# Design review of a minibinder against a Hyphomicrobiales thioesterase

Target thioesterase: MAVEARRLEPVDGVFGIAAASRVLIETLPSWMQELGLLVEAVEAGRPASAPPDWQPGAIVRLPFSVRLARGGIVCSQALMAAADTAMALACAAVWNGQRPTSAVDQTIHFLRPANVDILADARIVRIGRNTVFGRVSLSSAVDGREIGMVSTAYAIL

Starting minibinder, 67 residues: SKEELKEAAKKQFKKRSRETAERVFKSLQLAYKRYKKKKSFSSNDSQVKDLKIILEVYEKYLKERKS

The binder began with three helices on the target. Its first lay against a target helix bearing Ala18, Arg22 and Ile25, and the following loop met the target's Gln33 and Glu34. Its second crossed the target strand carrying Leu38 and Glu40 and reached a loop at Pro63, Ser65 and Arg67. Its third rested on the target's Ile17 and Val42.

All structures here, and every gain, loss or tie, were computed rather than measured. Each design was made by editing the working design, the best binder up to that point, and was compared with it.

1. Alanine 9 to lysine, with arginine 16 to tyrosine, ranked worse than the starting design. In the binder's first loop, Arg16 had hydrogen-bonded to the target backbone at Gln33 and Leu37. Tyrosine still lay against the target's Gln33 and Gly36 but made neither bond. That loss may have outweighed Lys9's new contact with the target's Ser21 and the bonds that the binder's Arg23 gained to the target backbone, although neither edit was tested alone.

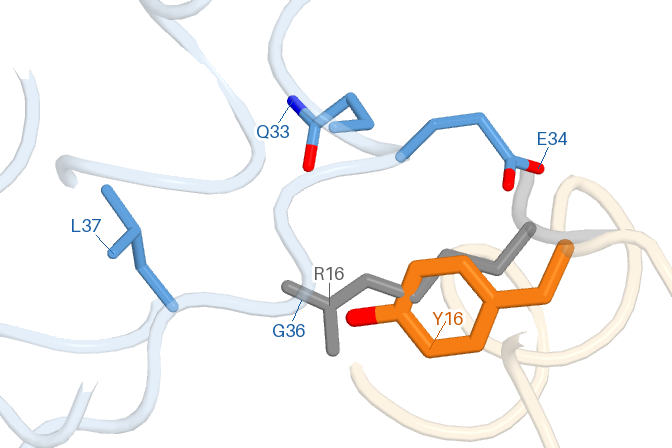
Arginine 16 to tyrosine, with the old side chain in gray, the new one in orange and the target's Gln33, Glu34, Gly36 and Leu37 in blue. Only one of the repeated predictions is pictured each time, with dashes for its possible hydrogen bonds; some don't hold up in repeat predictions, and the text doesn't count them.

2. Glutamine 12 to valine, threonine 20 to histidine and valine 24 to leucine were together predicted to bind far worse. The binder could not be placed reliably, so only the old contacts offered clues. Gln12 had touched the target's Ile25, Thr20 had hydrogen-bonded to the target's Glu34, and Val24 had sat against the target's Gly36. Glycine allows a very close approach, and larger side chains on the second helix may not have fitted.

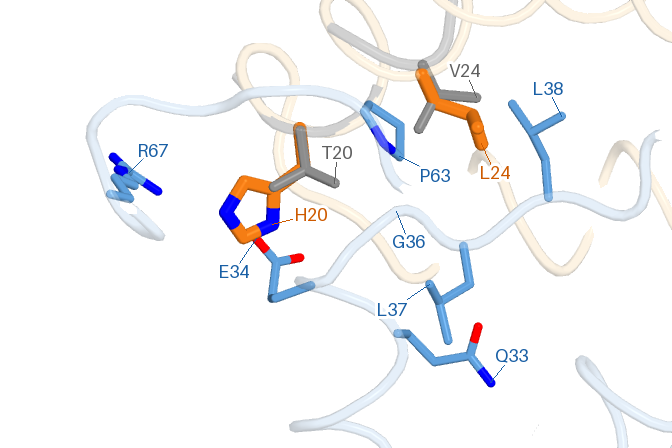
Threonine 20 to histidine and valine 24 to leucine, overlaid on the earlier pose near the target's Glu34, Gly36 and Leu38.

3. Leucine 28 to glutamate ranked far worse. Leu28, midway along the binder's second helix, had covered the target's Leu38. The glutamate instead formed a salt bridge with the target's Arg67 in an altered pose. Burying a charge against leucine is costly, which probably explained why the original arrangement was lost.

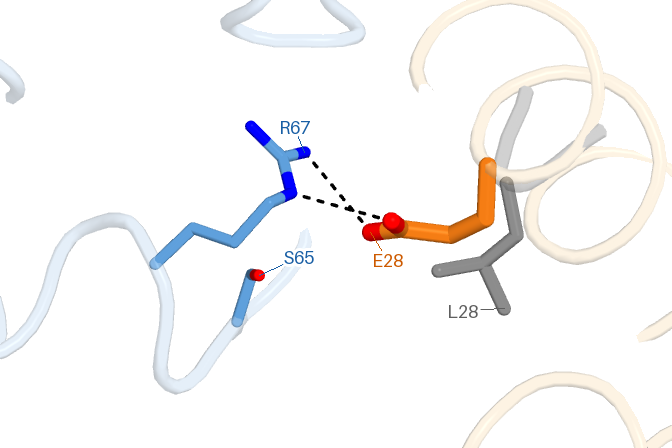
Leucine 28 to glutamate, with the old binder overlaid on the new pose beside the target's Ser65 and Arg67.

4. With serine 27 changed to glutamine, predicted binding was far worse. The serine, also on the second helix, had nestled against the target's Pro63 and hydrogen-bonded to its Asp117. No dependable binding arrangement emerged for the edited binder. Glutamine can also form hydrogen bonds, so its extra length was the likelier problem.

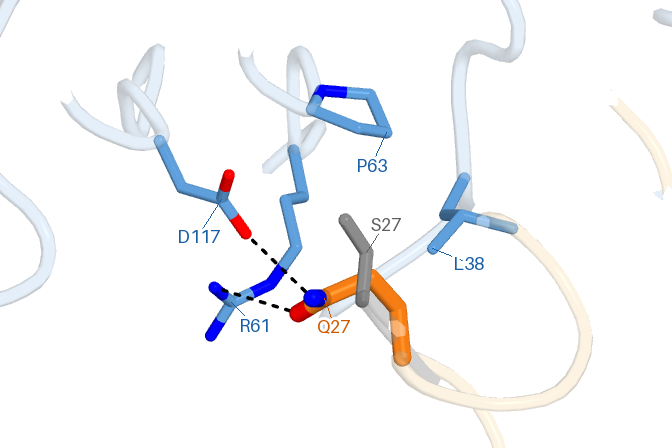
Serine 27 to glutamine among the target's Leu38, Arg61, Pro63 and Asp117.

5. A design combining lysine 11 to arginine, serine 27 to aspartate and aspartate 50 to phenylalanine ranked far worse, and its position on the target was uncertain. The binder's Lys11 had only grazed the target's Ile25, while its Asp50 had rested on the target's Ile17. Aspartate at binder position 27 would have put a negative charge beside the target's Asp117. That was a plausible cause, but it could not be separated from the other edits, including the bulky phenylalanine.

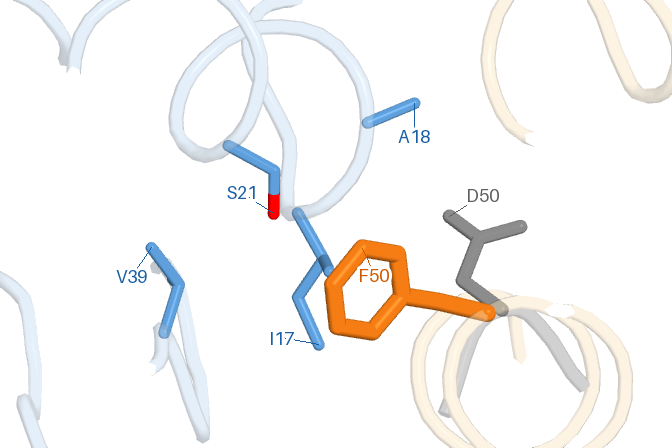
Aspartate 50 to phenylalanine, overlaid on the earlier pose near the target's Ile17, Ala18, Ser21 and Val39.

6. Serine 17 to isoleucine was predicted to bind far worse and gave no trustworthy pose. This binder loop residue had held the target's Glu34 through both its backbone and its side chain. Isoleucine has no hydroxyl and would bring a branched hydrocarbon up to the carboxylate, probably disrupting that pairing. The starting sequence remained the working design.

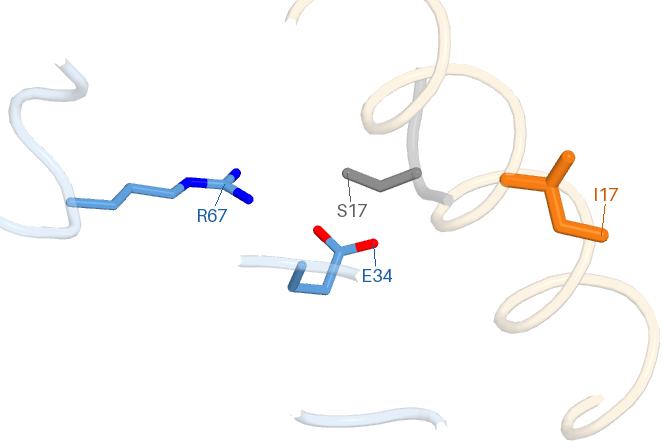
Serine 17 to isoleucine, overlaid on the earlier pose with the target's Glu34 and Arg67.

7. Alanine 8 to isoleucine and phenylalanine 41 to aspartate ranked better, and both were carried forward. On the binder's first helix, Ala8 had scarcely reached the target, whereas isoleucine fitted against the target's Ala18, Ser21 and Arg22. The loop edit gave up phenylalanine's contacts with the target's Glu43 and Pro47. Filling the gap between the helices seemed the likelier source of the gain, though the edits were only tested together.

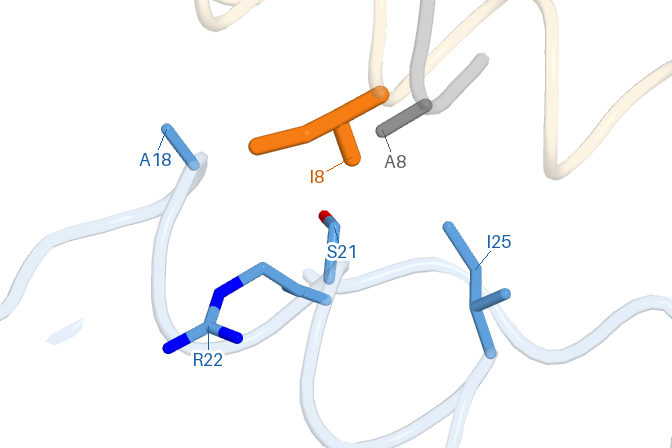
Alanine 8 to isoleucine facing the target's Ala18, Ser21, Arg22 and Ile25.

8. Tyrosine 35 to histidine ranked better and joined the working design. Both rings, near the end of the binder's second helix, touched the target's Glu40 and hydrogen-bonded to it, so the local contacts did not explain the gain. Elsewhere, the binder's Gln47 traded a hydrogen bond to the target backbone at Glu40 for one at Val42, which suggested a small resettling.

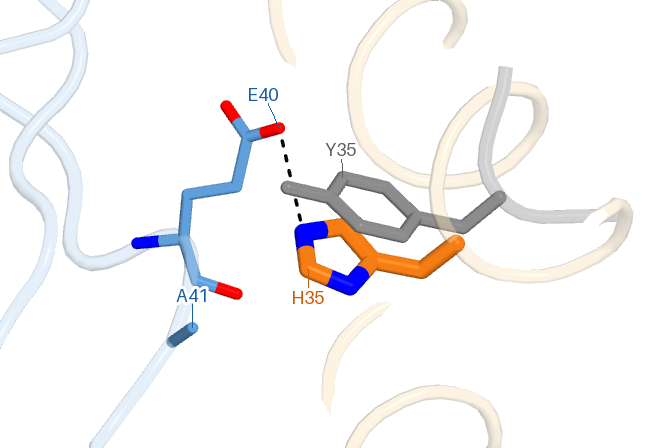
Tyrosine 35 to histidine beside the target's Glu40 and Ala41.

9. Glutamate 19 to aspartate, arginine 23 to threonine and glutamine 47 to tryptophan gave a design that ranked far worse. The binder's Glu19 had formed a salt bridge with the target's Arg67, and its Arg23 had lain against the target's Ser65. Their shorter replacements hardly reached that loop. Tryptophan kept contact with the target's Ile17 but lost the bond to its Val42 backbone. Any of these losses could have contributed.

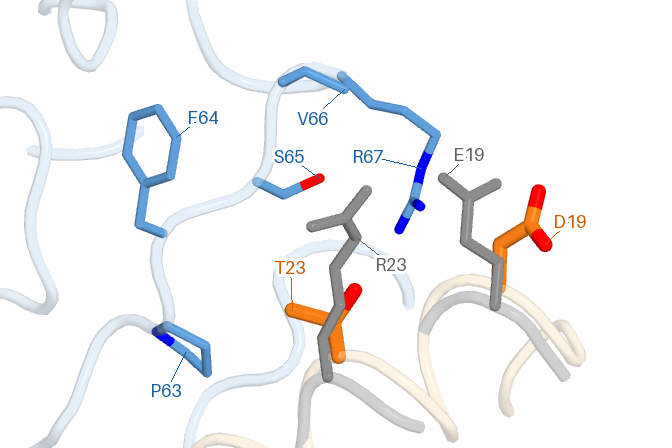
Arginine 23 to threonine and glutamate 19 to aspartate along the target loop from Pro63 to Arg67.

10. Serine 1 to glycine, serine 43 to asparagine and glutamine 47 to asparagine were predicted to bind better, and all were kept. On the binder's third helix, Ser43 had lacked a stable partner, but asparagine reached the target's Glu43 and hydrogen-bonded to its Gly45 backbone. Asn47 preserved glutamine's contacts with the target's Ile17, Ala41 and Val42, while binder position 1 made no lasting contact either way. The new contacts pointed to Asn43, without isolating it.

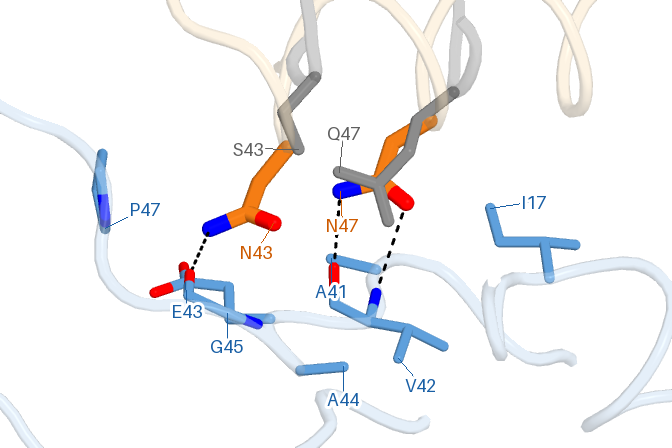
Glutamine 47 to asparagine and serine 43 to asparagine near the target's Ile17, Val42, Glu43 and Gly45.

11. Lysine 15 to valine ranked about the same, and the working design kept its lysine. At the end of the binder's first helix, either side chain leaned on the target's Ile25 and Gln33. Lysine's hydrocarbon stem therefore seemed to matter more here than its charge.

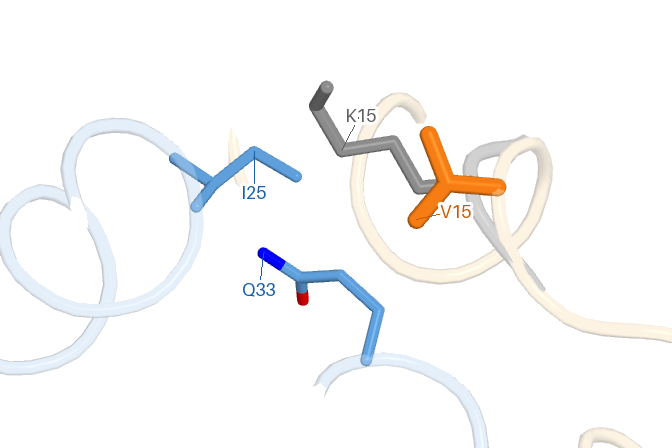
Lysine 15 to valine next to the target's Ile25 and Gln33.

12. Pairing arginine 16 to asparagine with histidine 35 to aspartate made the design rank worse. Asparagine, like tyrosine earlier, failed to reproduce arginine's bonds to the target backbone at Gln33 and Leu37. Aspartate replaced a hydrogen bond to the target's Glu40 with a nearby like charge. Both edits looked unfavorable, and their shares could not be told apart.

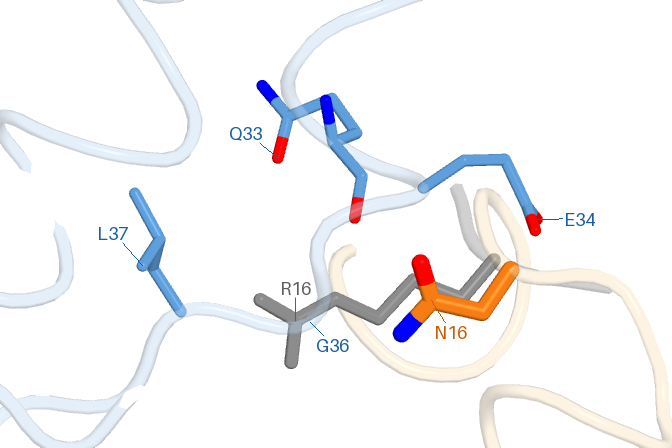
Arginine 16 to asparagine with the target's Gln33, Glu34, Gly36 and Leu37.

13. Lysine 11 to glutamate plus serine 27 to glutamate ranked far worse. The binder's Glu11 only brushed the target's Ile25. Glu27 gained a salt bridge with the target's Arg61, but lost serine's bond to the target's Asp117 and brought its own negative charge close to that residue. Every design with a larger residue at binder position 27 had fared far worse, consistent with a tight space that suited serine.

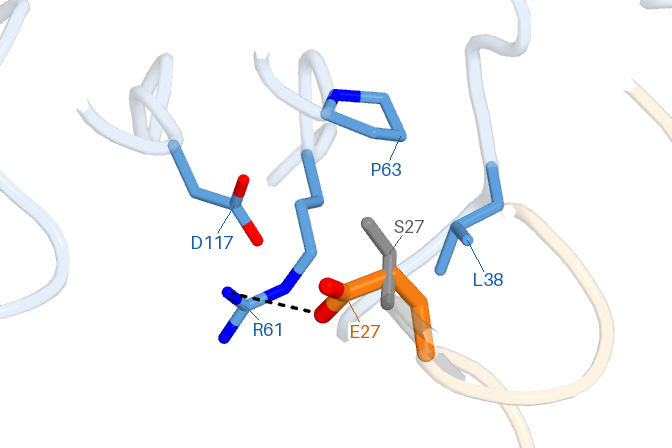
Serine 27 to glutamate among the target's Leu38, Arg61, Pro63 and Asp117.

14. Glutamine 12 to leucine, histidine 35 to glutamine and isoleucine 54 to threonine ranked better and entered the working design. Where the binder's Gln12 had touched only the target's Ile25, leucine also reached Ser21 and Leu24 on that helix, a largely nonpolar patch suited to it. Gln35 maintained the hydrogen bond to the target's Glu40, and Thr54 lay off the interface. The binder's Arg16 also gained a bond to the target's Gln33. Leucine's broader fit was a likely contributor, though untested alone.

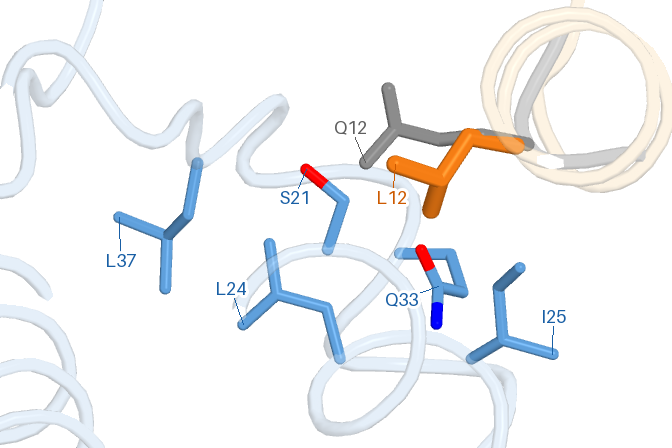
Glutamine 12 to leucine facing the target's Ser21, Leu24 and Ile25.

15. Leucine 28 to phenylalanine, aspartate 50 to glutamate and leucine 51 to isoleucine were predicted to bind worse. Phenylalanine still met the target's Leu38, and isoleucine still met its Ile17 and Glu40. Glutamate even added hydrogen bonds to the target backbone at Ile17 and Ala18. The contacts did not account for the decline, and the edits were dropped.

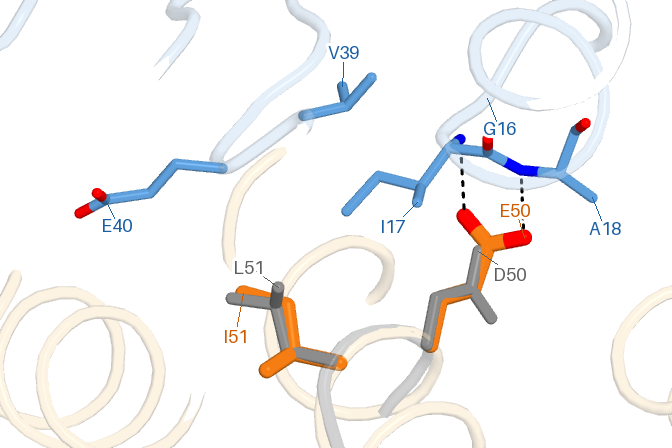
Aspartate 50 to glutamate and leucine 51 to isoleucine near the target's Ile17, Ala18 and Glu40.

16. Glycine 1 to valine with alanine 31 to glutamate ranked far worse. The valine had no stable target partner. On the binder's second helix, Ala31 had sat directly against the target's Glu40, and glutamate put a like charge there. It formed a salt bridge with the target's Arg61, but the bridge from the binder's Arg34 to the target's Glu40 disappeared, probably a poor exchange.

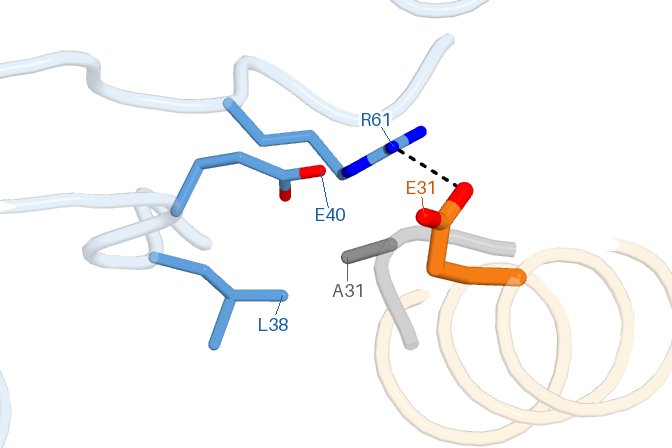
Alanine 31 to glutamate beside the target's Leu38, Glu40 and Arg61.

Design 14 was the best overall and ranked far better than the start, with a confidently predicted interface. It differed from the starting binder at Gly1, Ile8, Leu12, Gln35, Asp41, Asn43, Asn47 and Thr54.

Final minibinder: GKEELKEIAKKLFKKRSRETAERVFKSLQLAYKRQKKKKSDSNNDSNVKDLKITLEVYEKYLKERKS

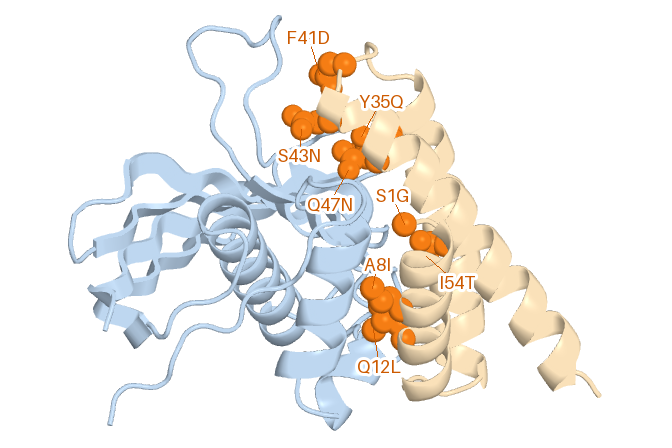
The whole final complex, with the target in pale blue, the binder in pale orange and the side chains that differ from the start as orange spheres.

The predictions favored aliphatic side chains at binder positions 8 and 12, covering the target helix from Ala18 to Ile25, although both arrived alongside other edits. Binder position 15 accepted lysine or valine. Around the binder's first loop, the preference was polar: Arg16 to reach the target backbone, and the small hydroxyl-bearing Ser17 and Thr20 to hold the target's Glu34.

On the binder's second helix, single edits gave the clearest support to Ser27, by the target's Pro63 and Asp117, and to Leu28, on the target's Leu38. The better designs also kept the long Glu19 and Arg23 facing the target's Arg67 and Ser65. They surrounded the target's Glu40 with a small Ala31, a positive Arg34 and a hydrogen-bonding histidine or glutamine at position 35. On the binder's third helix, the favored arrangement had Asn43 and Asn47 bonding to the target backbone, with Asp50 and Leu51 on the target's Ile17.

The predictions argued against enlarging binder position 27, making position 17 hydrophobic, or placing acids at positions 27, 28, 31 and 35. New salt bridges to the target's Arg61 or Arg67 never rescued a design that had disturbed these close contacts.